Designing a minibinder for a Gluconobacter GAF domain protein

How does a small helical protein grip a surface where aromatic rings sit among acidic and basic side chains and loop backbone? It must cover the greasy parts without stranding the polar ones. The target posing this problem is a GAF domain-containing protein from Gluconobacter thailandicus.

Target sequence: MYTSASELQVAHSLAASGQPETGFFEIAKAFSKRPGFRLFTILRYDPAAALIRRIWTSHETEYPVGGAKPVSDTPWTRQVLESGLPYVGRNSEDIRSVFFDHELIASLGCASVLNLPVRWDGKIIGSLNLLHEAHHYDDVDPAELAIFVQMAIAGLNAVNLSSYG

Starting 81-residue minibinder: MTAAEKLRRMAELAERLLAGDRAASDEWDRLLAELQDSDEVQDIYRRFGPDAADEAEPYFAERDGRSDGSIARAFEWLPRI

Every structure and outcome here is computed, with no assay behind it. Each variant is made from the baseline, the best design so far, and its substitutions carry forward only if it improves on that baseline. Target residues are labelled as such; all others are the binder's.

1. Problem: Q42 hydrogen-bonds to target F100, H102 and E103, while R80 contacts target R54, E62, Y63 and D101. Would you keep or drop a variant with Q42H and R80Y? Solution: Drop it; predicted binding suffers badly. H42 loses target E103, and Y80 lies elsewhere, against target V71, W76 and T77. Either loss of polar contacts could be responsible.

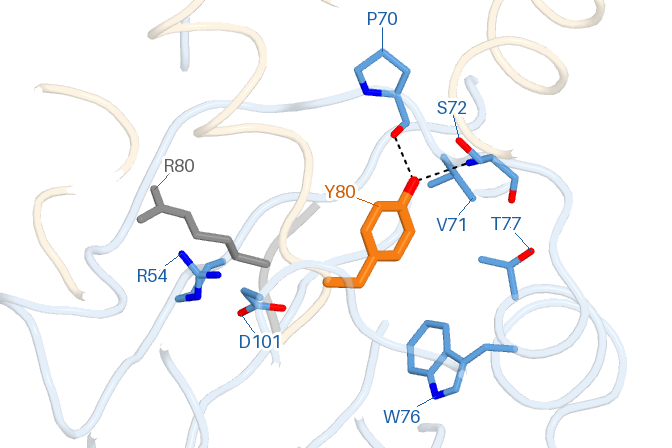
R80Y with target R54, V71, W76, T77 and D101, showing the old side chain in gray, the new in orange and target residues in blue. Here and below, any dashes link polar atoms that lie close in one sampled model; a bond that most other predictions lack is treated as absent in the text.

2. Problem: L18 has no steady target partner, and W77 rests against target K69. Predict the effect of L18P with W77Y on complex formation. Solution: It is predicted to be disfavoured. Y77 lies on target P70 instead, and P18 still has no partner. Proline lacks a backbone NH and may disturb the first helix, though the smaller ring at 77 could also matter.

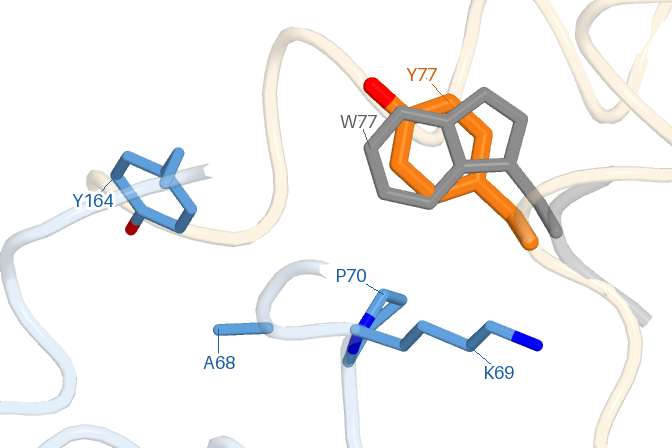
W77Y with target A68, K69, P70 and Y164.

3. Problem: L18 makes no lasting contact, and P79 only grazes target S72, F100 and D101. Should L18M with P79A be expected to bind worse than the baseline? Solution: Yes, far worse in the prediction. M18 reaches target L51, A68 and P70, and the A79 backbone bonds to target K69, but L78 and R80 lose backbone bonds to target K69 and R54, respectively. Proline may have been holding the tail in shape.

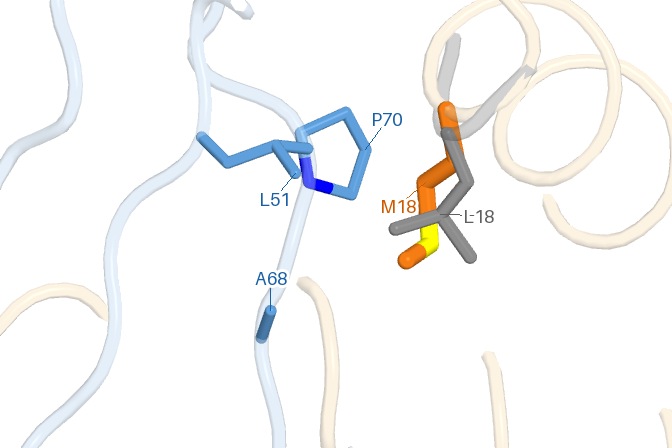
L18M with target L51, A68 and P70, the old binder overlaid on the new pose.

4. Problem: L32 leans on target F100; R80 touches target Y63 and D101, near the like charges of target R54 and K69. In what direction, if any, would L32Y with R80F move predicted binding? Solution: It stays about level, so the baseline stands. Y32 keeps target F100, while F80 settles against target I52, W76 and F99. New hydrophobic packing may offset losses, including Y45's contacts with target E103 and L104.

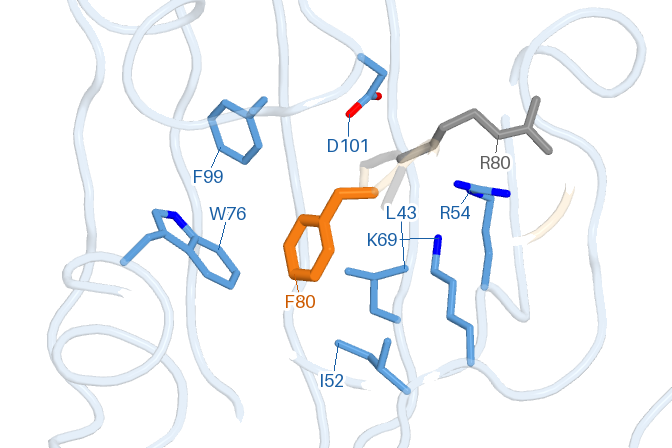
R80F with target I52, R54, K69, W76, F99 and D101.

5. Problem: W28 hydrogen-bonds to target S72, and V41 touches target F100. If W28L and V41Y were the only differences from the baseline, would predicted binding remain the same? Solution: No, it would fall sharply. The binder cannot be placed reliably, so no new contacts explain this. Leucine cannot make tryptophan's side-chain hydrogen bond, and tyrosine might crowd target F100.

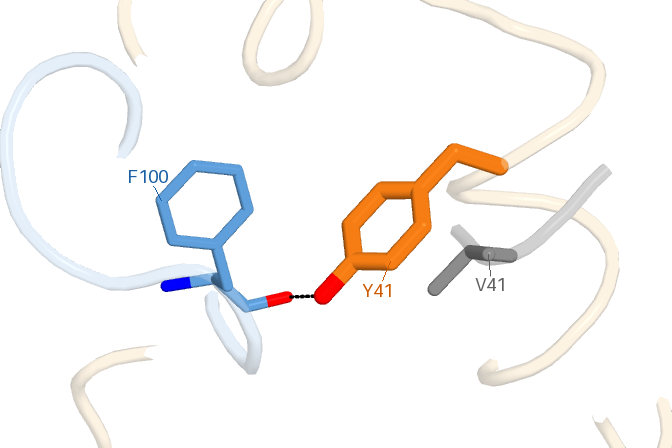
V41Y with target F100.

6. Problem: G49 brushes target L104, and W77 lies against target K69. By your estimate, does G49V with W77R strengthen, weaken or preserve predicted binding? Solution: It weakens it greatly, leaving no trustworthy modelled arrangement. Arginine may be repelled by the target lysine, or valine may resist a loop shape that glycine allows.

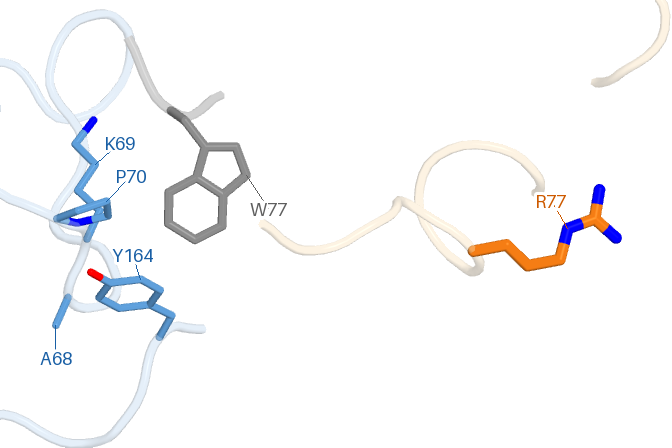
W77R with target A68, K69 and P70, the variant overlaid on the earlier pose.

7. Problem: Q42 hydrogen-bonds to target H102 and the backbone of target F100 and E103; E76 hardly reaches target K69. Would you keep or drop Q42A with E76R? Solution: Drop it; computed binding is much weaker. Both new side chains only skim the target. Losing glutamine's hydrogen bonds is a likely cost, though the charge reversal beside target K69 may contribute.

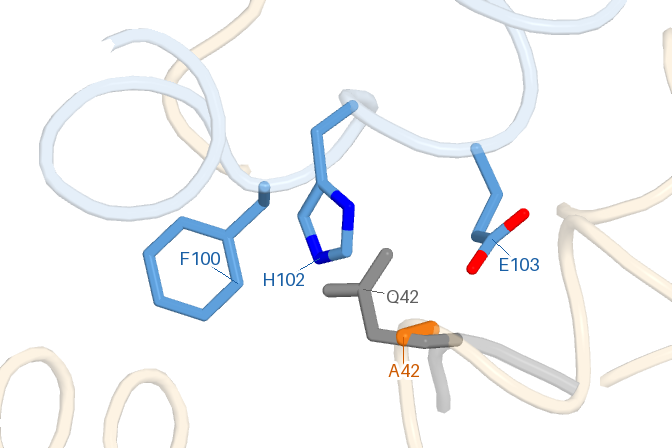
Q42A with target F100, H102 and E103.

8. Problem: Y45 covers target F100, E103 and L104, and R80 rests on target Y63 and D101. Predict how Y45H with R80Y affects complex formation. Solution: It is predicted to be strongly disfavoured, and the binder's placement becomes uncertain. The smaller, more polar histidine may cover target F100 poorly. However, R80Y also appears in variant 1, so it is a suspect too.

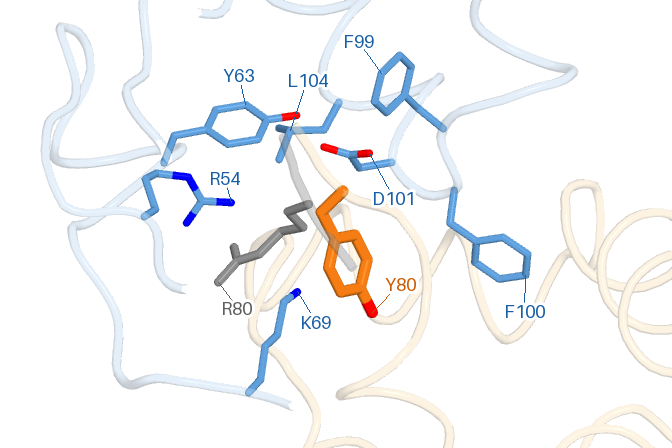
R80Y with target R54, Y63, K69 and D101.

9. Problem: D29 bonds to the backbone of target D73 despite their like charges, and R46 forms a salt bridge with target E103. Should D29V with R46K be expected to bind worse than the baseline? Solution: Yes, it is predicted to be much worse. K46 keeps the bridge, but V29 scarcely meets target D73, and L17 and W28 let go of target P70 and S72. These losses may contribute, but do not clearly explain so large a drop.

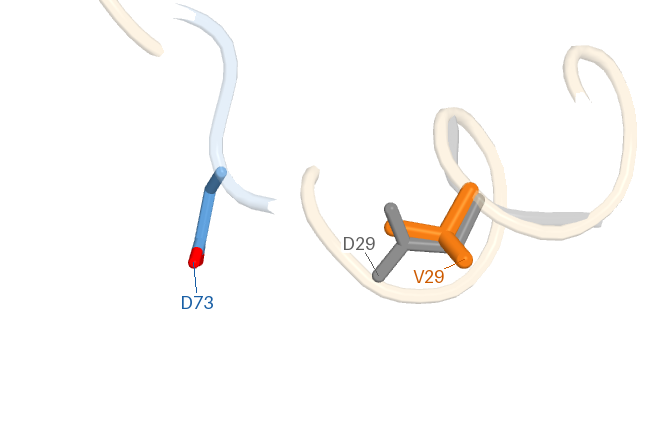
D29V with target D73, the old binder overlaid on the new pose.

10. Problem: Q36 bonds to the backbone of target R96 and F99 and touches target F100; Y45 contacts target F100, E103 and L104. Which way, if any, would Q36R with Y45F move predicted binding? Solution: Upward, and both substitutions enter the baseline. R36 lies along target R96, S97 and F100, and F45 meets target F100 and D101. Elsewhere, D51 gains a salt bridge with target R54, while L17, W28 and D29 lose contacts. The benefit may come from this overall reseating; neither substitution can be credited alone.

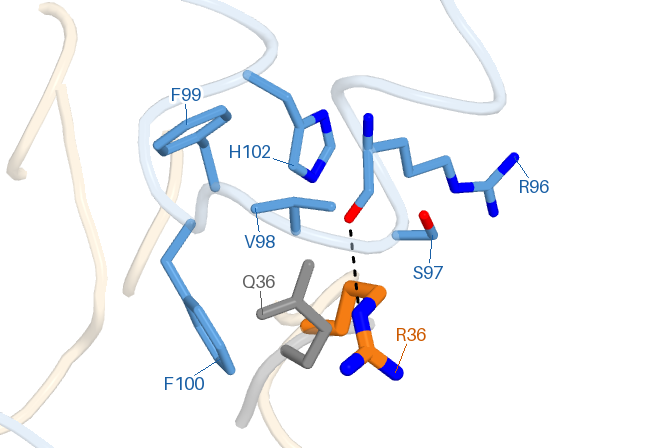
Q36R with target R96, S97, F99, F100 and H102.

11. Problem: L32 sits against target F100, and P50 against target Y63 and P64. With L32M and P50A as the only differences, would predicted binding remain the same? Solution: No, it would increase, so both are carried forward. M32 keeps target F100, while A50 touches target Y63 and forms a backbone-to-backbone hydrogen bond with target E62. Alanine supplies the NH that proline lacks, which plausibly allows this bond, although flexible methionine may also fit the target ring better.

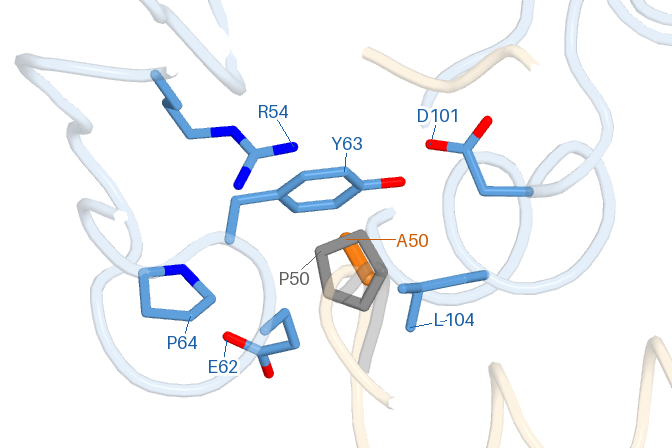
P50A with target E62, Y63 and P64.

12. Problem: M32 touches target F100, and the terminal I81 nestles among target Y63, F99, I105, N129 and L131. Does M32L with I81Q strengthen, weaken or preserve predicted binding? Solution: It weakens it severely, by this estimate, and no dependable complex emerges. Leucine at 32 is compatible with earlier baselines, so the likelier main cause is a polar amide entering a largely hydrophobic pocket.

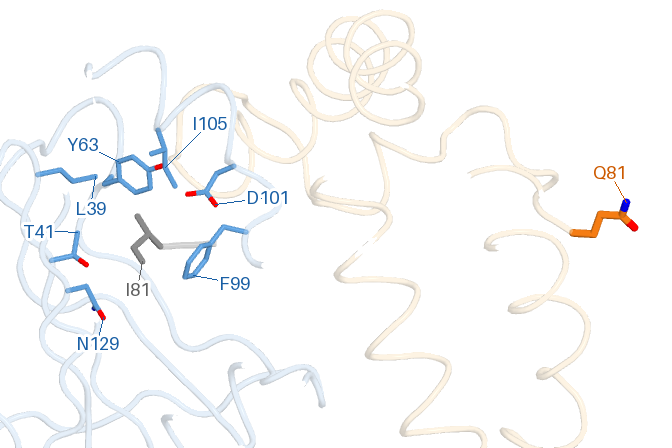
I81Q with target Y63, F99, I105 and N129, the variant overlaid on the earlier pose.

13. Problem: R36 bonds to the backbone of target R96 and S97, and R80 now rests on target K69 and D101. Would you keep or drop R36H with R80N? Solution: Drop it; modelled binding suffers. H36 keeps the bond to target R96 but loses target S97, and N80 bonds to target R54. D37 and D51 lose packing against target R96 and K69, respectively. The shorter side chains may sacrifice more than relieving charge repulsion at 80 returns.

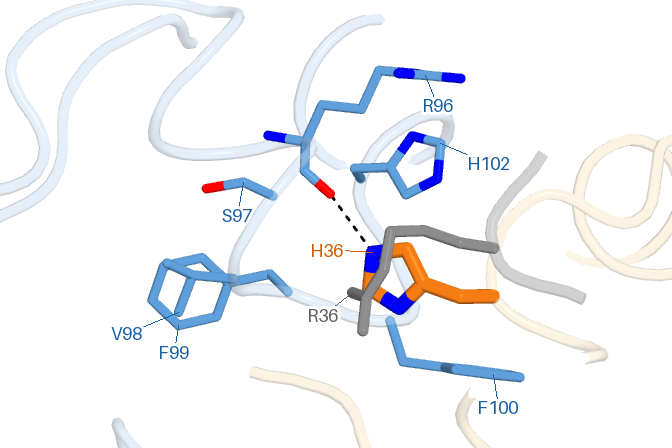
R36H with target R96, S97, F99, F100 and H102.

14. Problem: L35 now only grazes target F100, while E76 lies against target K69 and P70. Predict the effect of L35F with E76L on complex formation. Solution: It is predicted to be heavily disfavoured. F35 gains packing against target F100, L76 keeps both neighbours, and D51 loses target K69. These contacts do not account for the size of the decline.

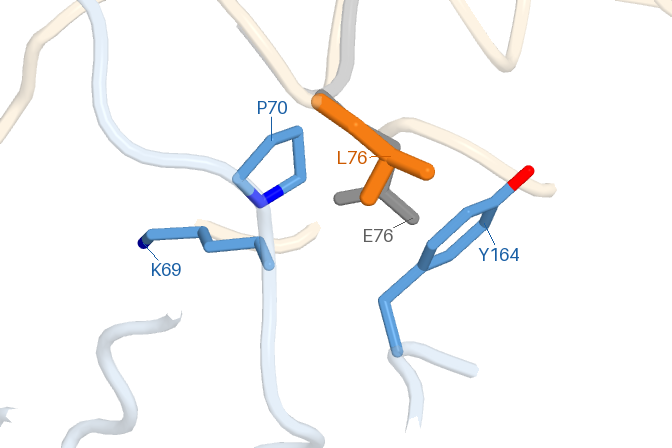
E76L with target K69, P70 and Y164.

15. Problem: Q42 hydrogen-bonds to target F100, H102 and E103, and D51 pairs with target R54. Should Q42V with D51G be expected to bind worse than the baseline? Solution: Yes, predicted binding is far poorer. V42 touches target H102 and E103 without hydrogen bonds, G51 has no salt bridge, and R36 loses bonds to target R96 and H102. Removing both polar anchors probably loosens the wider interface.

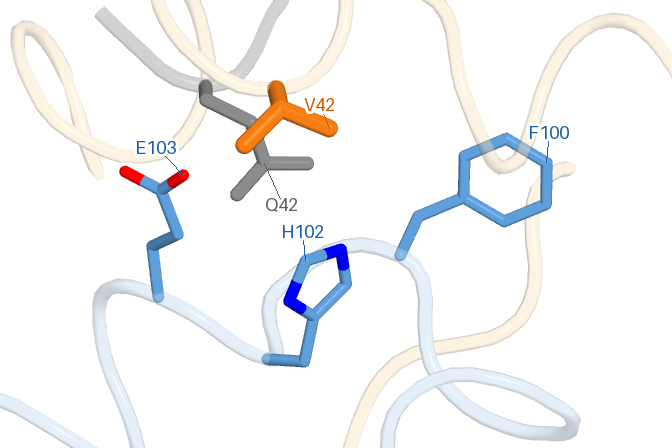
Q42V with target F100, H102 and E103.

16. Problem: D37 forms a salt bridge with target R96 and bonds to target H102; W77 now spans target P70, V71 and S72. In what direction, if any, would D37Y with W77V move predicted binding? Solution: Steeply downward. Y37 merely leans on target R96, while V77 retains only target P70 and a backbone bond to target S72. Lost charge pairing and reduced coverage are both plausible causes.

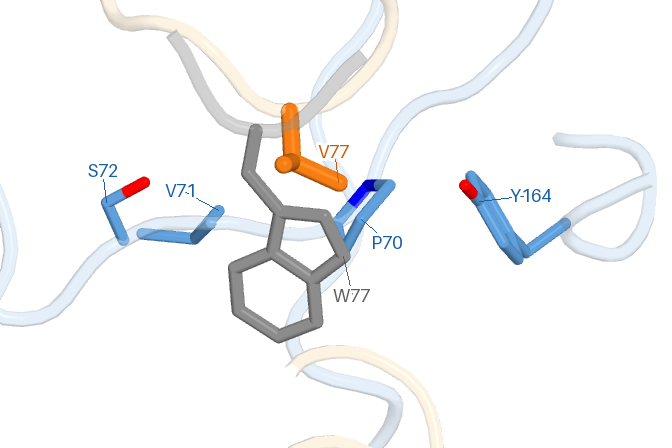
W77V with target P70, V71 and S72.

17. Problem: R36 contacts target R96, S97, F100 and H102, and F45 touches target F100 and D101. If R36Q and F45Y were the only differences, would predicted binding remain the same? Solution: Yes, roughly, and the baseline stays. Q36 loses target S97 but still bonds to target R96 and H102, while Y45 adds target L104. Reversing variant 10 costs little here, suggesting that its benefit depends on the residues at 32 and 50.

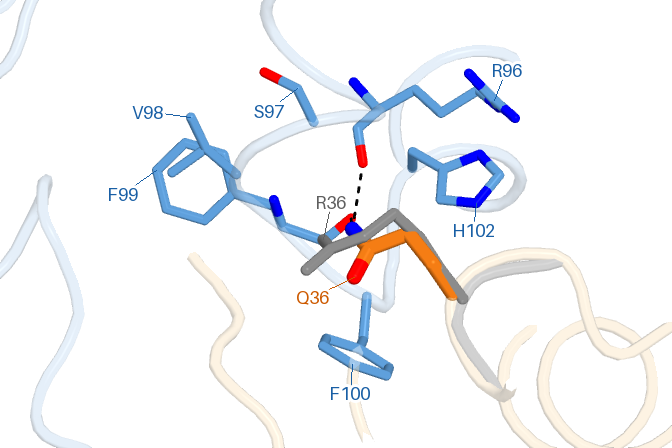
R36Q with target R96, S97, F100 and H102.

18. Problem: R36 bonds to target R96, S97 and H102, and E76 touches target K69 and P70. Does R36Q with E76Q strengthen, weaken or preserve predicted binding? Solution: It roughly preserves it, by this estimate, and neither substitution is adopted. Q36 again bonds to target R96 and H102, and Q76 keeps only target P70. Neither charge appears essential when a polar amide takes its place.

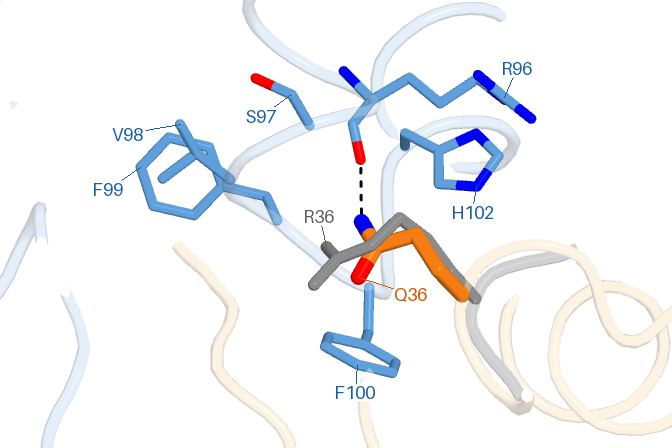
R36Q with target R96, S97, F99, F100 and H102.

The best design overall is variant 11, which carries L32M, Q36R, Y45F and P50A. It has a confidently modelled interface and is predicted to bind better than the start.

Final sequence: MTAAEKLRRMAELAERLLAGDRAASDEWDRLMAELRDSDEVQDIFRRFGADAADEAEPYFAERDGRSDGSIARAFEWLPRI

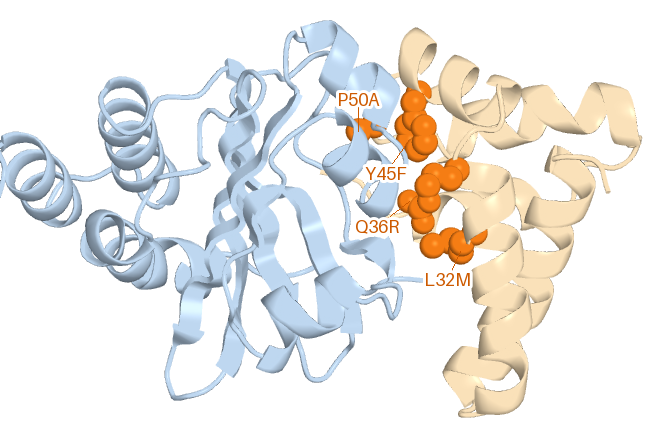
The final complex, with the target pale blue, the binder pale orange and the side chains that differ from the start as orange spheres.

What does this target want? The predictions favour hydrophobic cover for target F100, supplied by M32, F45, L78 and P79, and a nonpolar I81 in the pocket lined by target Y63, F99, I105 and L131. They also favour a broad ring at 77, along target P70 to S72.

Around that core, they favour polar partners: glutamine at 42 for target F100, H102 and E103, acids at 37 and 51 for target R96 and R54, and arginine at 46 for target E103. Alanine at 50 appears to free the backbone to bond with target E62. In the final setting, glutamine at 36 is tolerated alongside either tyrosine at 45 or glutamine at 76.

The predictions disfavour variants that put a polar residue at 81, replace Q42, W77 or P79, remove the acid at 37 or 51, or add bulky rings at 35 or 41. Because the substitutions come in pairs, each of these single-position preferences remains an inference.